The target is a bacterial Rieske (2Fe-2S) protein.

Target sequence: MTEQPEFVALCNVEDVRPGEARHFRPTAGKWRLKPMAVWNENGEFHITNYVCPHSGGPLSEGKIENGVIECPWHAWQFNVSDGTSARGDGHAIAIYECKIEGGEVLVGDVK

Starting antibody Fv, with VH and VL each numbered sequentially: VH: QVQLVQSGAEVKKPGASVKVSCKAFGYTFTKYVIHWVRQAPGQGLEWVGWILPEFGFTMYAQKFQGRVTMTRDTSISTAYMELSRLRSDDTAVYYCARFASKSLAFDIWGQGTMVTVSS VL: DIQMTQSPSSVSASVGDRVTIACRASESVGNYLNWYQQRPGKAPQLLIYAASNLQSGVPSRFSGSGSGTDFTLTINSLQPEDFATYYCQQSMDTPWTFGGGTKLEIK

In silico complex, binder last:
Amino acid sequence: MTEQPEFVALCNVEDVRPGEARHFRPTAGKWRLKPMAVWNENGEFHITNYVCPHSGGPLSEGKIENGVIECPWHAWQFNVSDGTSARGDGHAIAIYECKIEGGEVLVGDVK
Amino acid sequence: QVQLVQSGAEVKKPGASVKVSCKAFGYTFTKYVIHWVRQAPGQGLEWVGWILPEFGFTMYAQKFQGRVTMTRDTSISTAYMELSRLRSDDTAVYYCARFASKSLAFDIWGQGTMVTVSS
Amino acid sequence: DIQMTQSPSSVSASVGDRVTIACRASESVGNYLNWYQQRPGKAPQLLIYAASNLQSGVPSRFSGSGSGTDFTLTINSLQPEDFATYYCQQSMDTPWTFGGGTKLEIK
């Protein structure tokens, strides 16, 4: 069975204000119902997984600055460029392909 | 009032599996991470892993990777830890503990479940 | 892995004494350091979180201090119910690790 090789709408651009992140789950595609965080860093959008790998903290309730995400619990930091820990300790988060079409934030494959 | 209640003691032979349950009372089960910590007789505490009940996501200590499975049933507010291919050095009291985001610590512990592995 | 070293491993003291327990991390854990009390045959109980904050319901005779790698639990005016084993625990990095414990015996 062939899935469509596609980006799937996750939210509208307006749903995530600059400097914010919010939790969303795709309703279709191979990531269906997988919890994700959508980040708006000064108009630049990023899509990551929602759950911090350290202690299960909610990443979208944290902060983003200069391409670094900070979990709100233990302040673990991750680079949005490749998902690697800013501490270099081998923990990582998923970074998903993101594109903007027609005022929507679309999620693709994991980078 | 807020409490975690664990299943009773288990005696197992080497090579078997054990599944320990941890039922939550008095709080919203899906809002808190559950950790599992064990303590061999007369010894200190050893972290096994955690489960986030809302989504079922887990993290296991590398020492247990491949032998431990943590699951949950949100309809009955219960977490489970299953340890397979048991050996004598798995003999311990197994605790479940609630992770409190305000303190970033284990604020509520179950009473413990003794698992004895002997031939 | 971050190793946690407690000292002493045991201590005997009298009611009313001041007792100090040390915990050292093999690398900085910031203030992500917790203390637990475990009475014989019981589950651990949270005493102190974030190095120095008392958990609700914990008597003020308990205090915690330190940051980075060196931490201290202090019990002022020791009481009979303080007979227990005390564990420090870091939550900076997985695997989460505990100190080896300090058994406090009341003379």

All structures and binding outcomes here are computed predictions rather than laboratory measurements.

## Step 1: VH F57I

The VH F57I variant has a higher predicted affinity than the starting design. In CDR-H2, Phe57 rests against target Pro35 and Val51, whereas the smaller Ile57 touches only Val51. A branched aliphatic side chain may fit better beside that valine, though the contacts alone do not explain the gain. This variant becomes the parent for the next change.

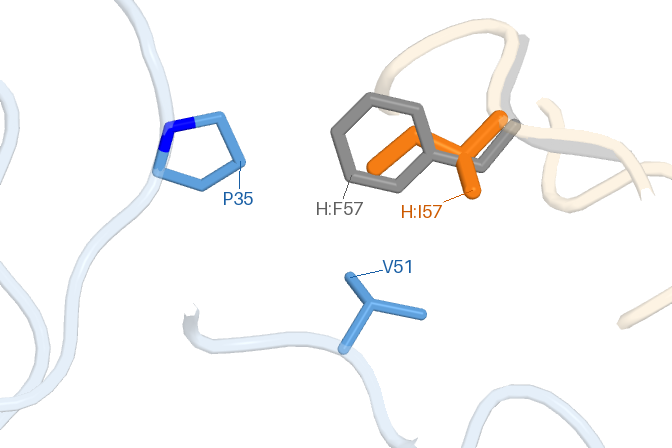
VH F57I beside target Pro35 and Val51, with the old side chain gray, the new one orange and target residues blue. The close-ups each come from a single predicted structure, whose polar contacts are dashed; the text counts only contacts that most of the models share.

## Step 2: VH L52N

With VH L52N, the Fv is predicted to bind far worse than the parent. Leu52, also in CDR-H2, lies against target Val51, and the asparagine variant cannot be placed reliably on the target. A polar amide is probably a poor partner for this nonpolar surface. Leu52 stays.

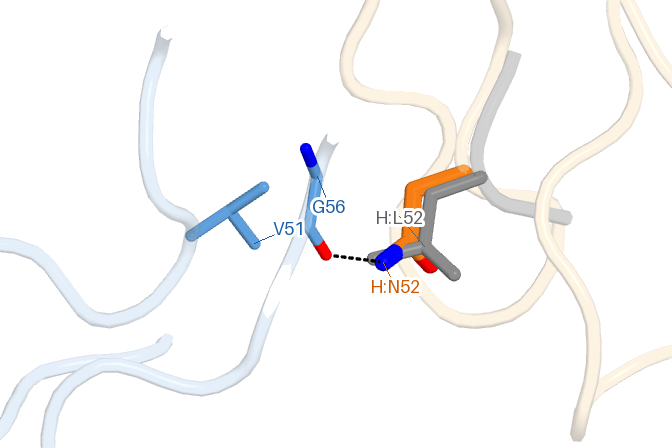
VH L52N with target Val51 and Gly56.

## Step 3: VH F99I

The change is VH F99I, and the modelled effect is a much looser hold. Phe99 in CDR-H3 contacts target Ser55, Trp73 and His74, while isoleucine yields no dependable bound structure. The flat phenyl ring plausibly meets the two target rings in a way that a shorter, branched side chain cannot. The parent is retained.

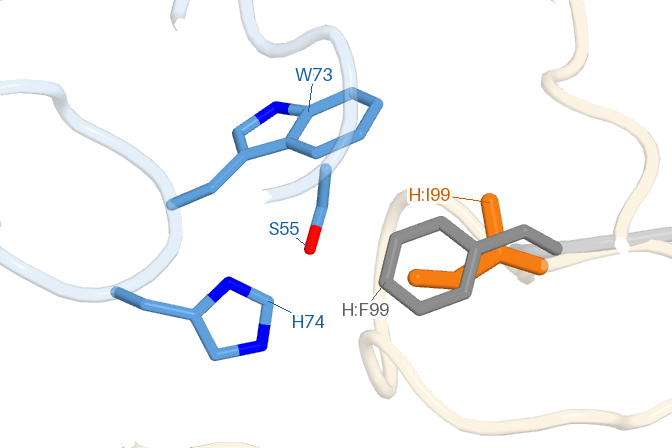
VH F99I with target Ser55, Trp73 and His74.

## Step 4: VH L52A

VH L52A leaves the predicted hold far looser than the parent's. The binding geometry is again uncertain, so no new contacts can be assigned. Alanine is nonpolar but short, and together with L52N the result suggests that covering target Val51 takes both reach and hydrophobicity. The change is dropped.

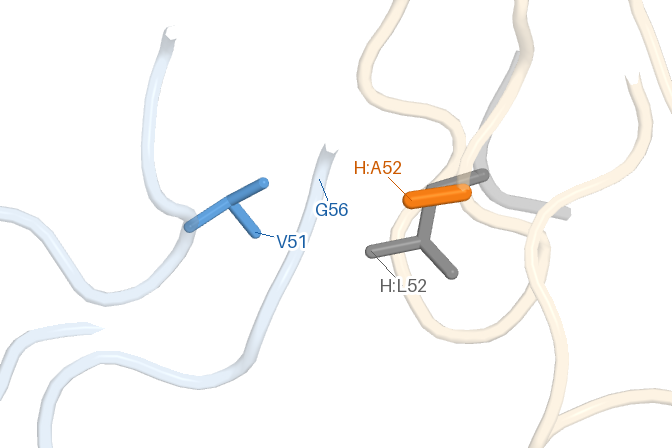
VH L52A with target Val51 and Gly56.

## Step 5: VL S91T

The computed affinity of VL S91T is higher than the parent's. Ser91 in CDR-L3 hydrogen-bonds to target His74. Thr91 keeps that bond, packs against the same histidine and uses its own backbone to bond with target His54 and His74. Nearby, VL Thr94 gains contact with target His54. The added methyl group may fill a small gap and steady the loop without sacrificing the hydroxyl. S91T is carried forward.

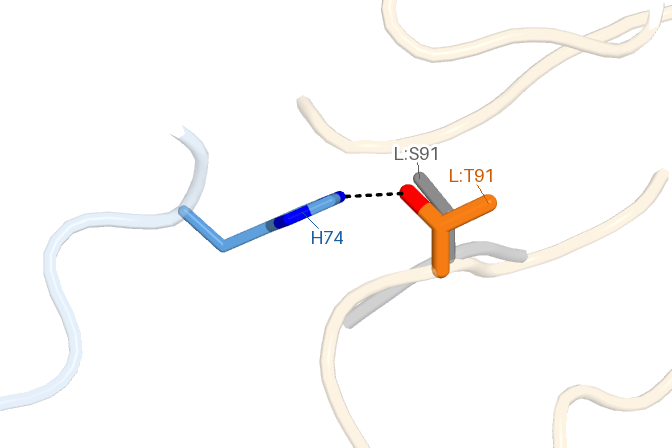
VL S91T with target His74.

## Step 6: VL G30R

As for VL G30R, the Fv is expected to bind better than the parent. Gly30 in CDR-L1 has no consistent contact with the target, and Arg30 just grazes target His74 and Ala75. The long side chain may extend the edge of the interface, but so light a touch gives little basis for an explanation. G30R joins the parent.

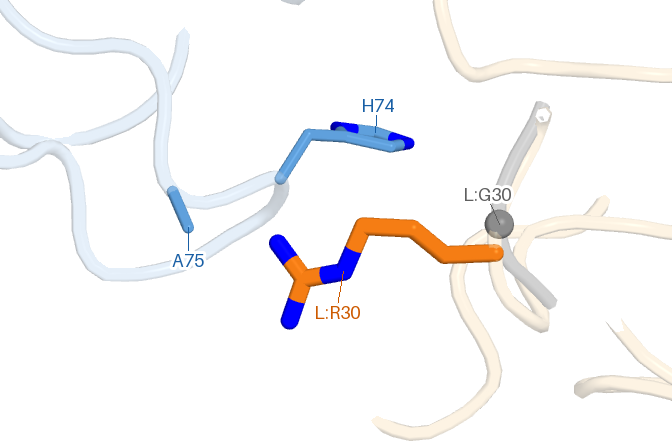
VL G30R with target His74 and Ala75.

## Step 7: VH L104H

The predicted effect of VH L104H is a much weaker grip. Leu104 in CDR-H3 sits against target Trp73 and His74. His104 touches and hydrogen-bonds to His74 but leaves Trp73, and VL Tyr32 loses its bond to the target His74 backbone. The new polar interaction apparently cannot make up for a disturbed nonpolar fit. Leu104 is kept.

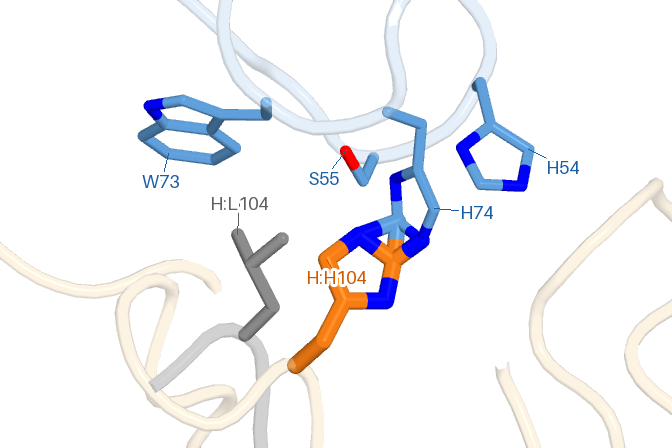
VH L104H with target His54, Ser55, Trp73 and His74.

## Step 8: VL D93S

VL D93S leaves the modelled hold about as it was. Asp93 in CDR-L3 leans on target Trp76 and forms a salt bridge with target Arg87, but also sits near the like charge of target Asp89. Ser93 exchanges these interactions for a hydrogen bond to Asp89, which VL Thr94 now also bonds through its backbone and side chain. The new bonds and relief from repulsion may offset the losses. The parent keeps Asp93.

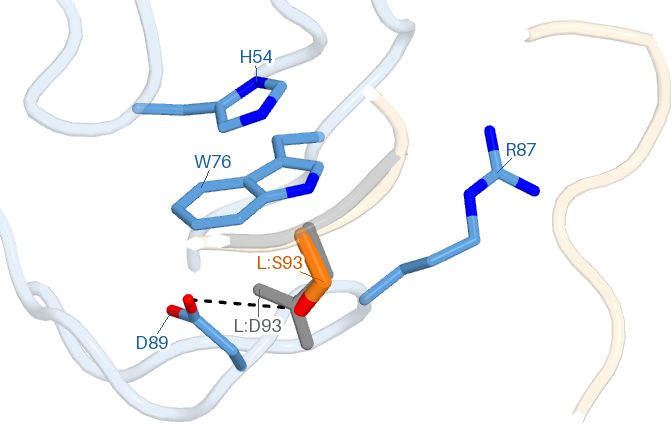
VL D93S with target His54, Trp76, Arg87 and Asp89.

## Step 9: VH L104Y

The VH L104Y variant's predicted affinity is far below the parent's. Like leucine, Tyr104 contacts target Trp73 and His74, and it adds a hydrogen bond to the Trp73 backbone. However, VL Thr91 loses its side-chain bond and packing with target His74, and VL Trp96 also loses contact with that residue. The bulky ring seems to disrupt how its neighbours enclose the histidine. The change is not adopted.

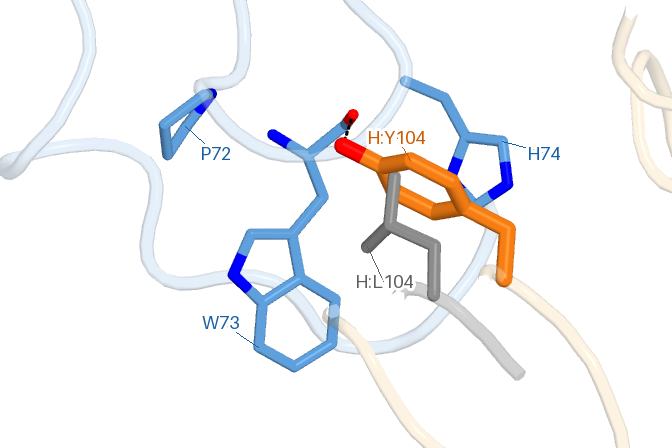
VH L104Y with target Pro72, Trp73 and His74.

## Step 10: VL T91L

With VL T91L, the Fv ends up with far worse computed binding. Of threonine's interactions with target His54 and His74, Leu91 preserves only the bond from its own backbone to His74. VL Trp96 also loses its bond to target His54 and its packing on His74. Leucine lacks the hydroxyl shared by serine and threonine and is probably too large here. Thr91 remains.

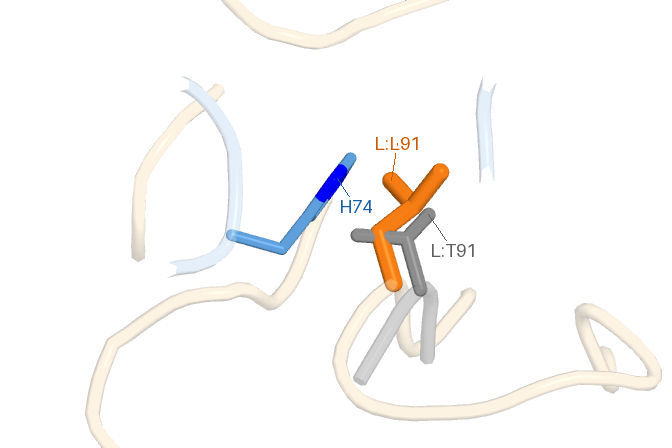
VL T91L with target His74.

## Step 11: VH F99Y

The change is VH F99Y, and the expected effect is a far looser hold. Tyr99 retains phenylalanine's packing on target Trp73 and His74, touches target Ser55 and hydrogen-bonds to His74. These contacts do not account for the drop, although burying a hydroxyl may cost more than its bond returns. Phe99 is retained.

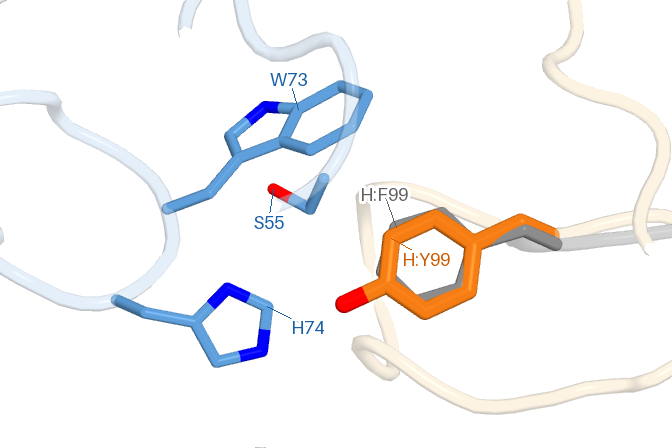
VH F99Y with target Ser55, Trp73 and His74.

## Step 12: VH L104I

VH L104I leaves the predicted grip much weaker than the parent's. Where leucine spans target Trp73 and His74, Ile104 reaches only His74, and VL Thr91 no longer packs against that histidine. Because the two isomers are alike in size and hydrophobicity, the position of the branch appears to matter. The parent is unchanged.

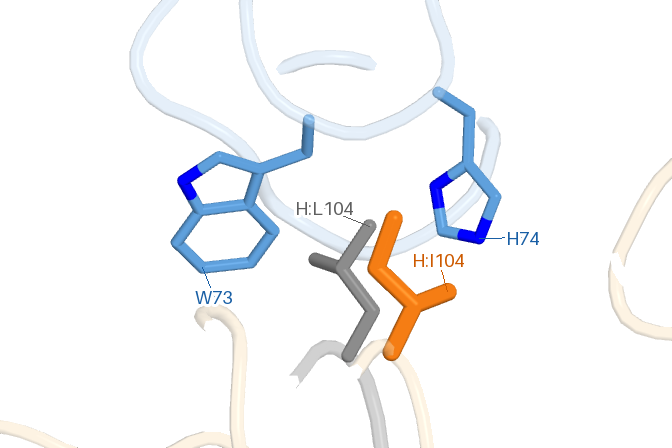
VH L104I with target Trp73 and His74.

## Step 13: VH L104V

The modelled affinity of VH L104V is much lower than the parent's. Val104 keeps contact with target His74 but not Trp73. VL Thr91 loses both its backbone and side-chain bonds to target His74, and VH Phe55 parts from target Val51. Taken with histidine, tyrosine and isoleucine, this suggests that leucine's shape lets it cover both target rings without unsettling the adjacent VL contacts. Leu104 stays.

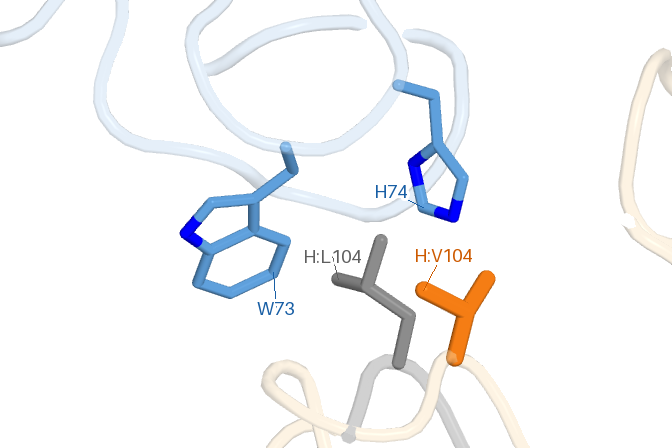
VH L104V with target Trp73 and His74.

## Step 14: VL Y32L

As for VL Y32L, the Fv is predicted to bind worse. Tyr32 in CDR-L1 lies against target His74 and hydrogen-bonds to its backbone, while Leu32 provides only the packing. VL Arg30 picks up a bond to that backbone, but VL Thr91 loses its packing and backbone bond with His74, and VL Met92 its backbone bond to target His54. The tyrosine likely helps align this network, and it is kept.

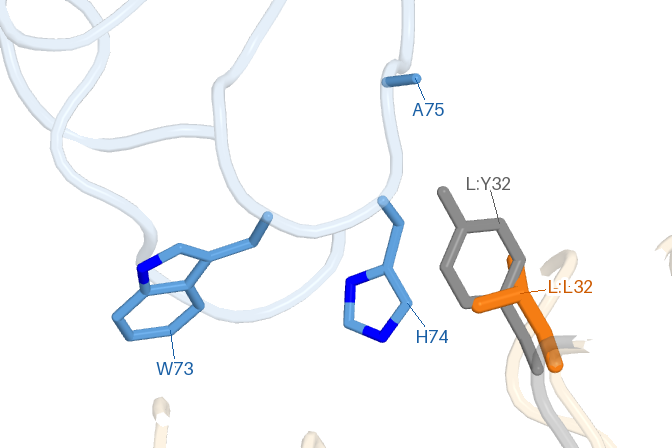
VL Y32L with target Trp73, His74 and Ala75.

## Step 15: VL T91D

The computed effect of VL T91D is a much looser hold. Thr91 engages target His54 and His74, whereas the aspartate variant gives no trustworthy complex for comparison. A site that accepts the small, neutral serine and threonine may be unable to accommodate a charged carboxylate. The change is dropped.

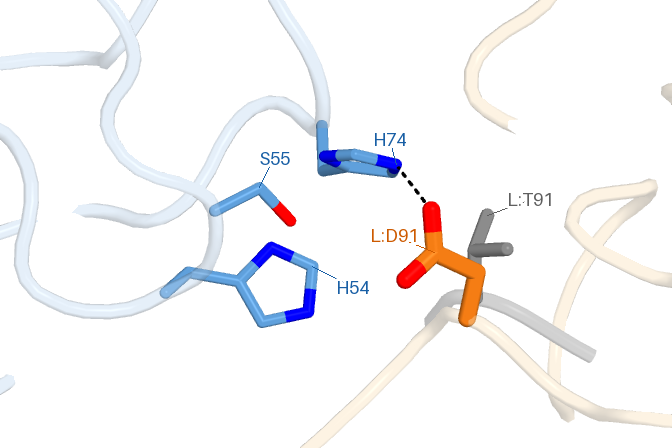
VL T91D with target His54, Ser55 and His74.

## Final design and target preferences

The best design carries VH F57I, VL S91T and VL G30R, and is predicted to bind far better than the starting Fv.

Final sequence: VH: QVQLVQSGAEVKKPGASVKVSCKAFGYTFTKYVIHWVRQAPGQGLEWVGWILPEFGITMYAQKFQGRVTMTRDTSISTAYMELSRLRSDDTAVYYCARFASKSLAFDIWGQGTMVTVSS VL: DIQMTQSPSSVSASVGDRVTIACRASESVRNYLNWYQQRPGKAPQLLIYAASNLQSGVPSRFSGSGSGTDFTLTINSLQPEDFATYYCQQTMDTPWTFGGGTKLEIK

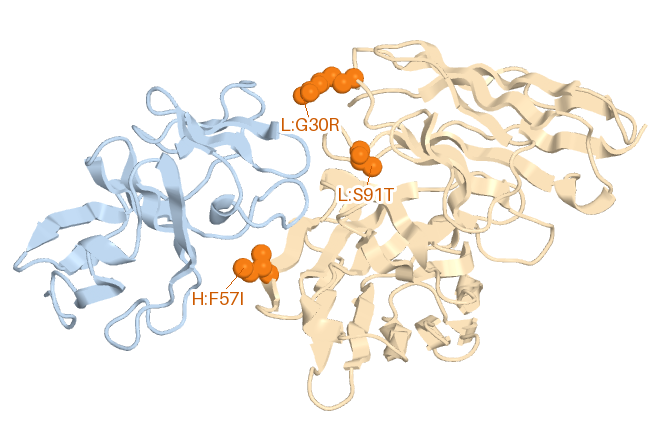
The final complex, with the target pale blue, the binder pale orange and side chains that differ from the start as orange spheres.

The predictions favor a binder that closely surrounds target Trp73, His74 and His54. This calls for an unsubstituted aromatic ring at VH 99, leucine at VH 104, tyrosine at VL 32 and a small hydroxyl-bearing side chain at VL 91, preferably threonine. VH Trp50 and VL Trp96 also pack and hydrogen-bond at target His54, though neither is varied here.

Beside target Val51, the predictions favor aliphatic side chains, with leucine at VH 52 and isoleucine at VH 57. Arginine is preferred to glycine at VL 30, and VL 93 accepts aspartate or serine about equally.

They disfavor a short or polar residue at VH 52, a bulky or acidic one at VL 91, and even conservative replacements at VH 99 and VH 104. At those two CDR-H3 positions, every variant that adds a hydrogen bond has much weaker predicted binding, so preserving the nonpolar fit appears to come first.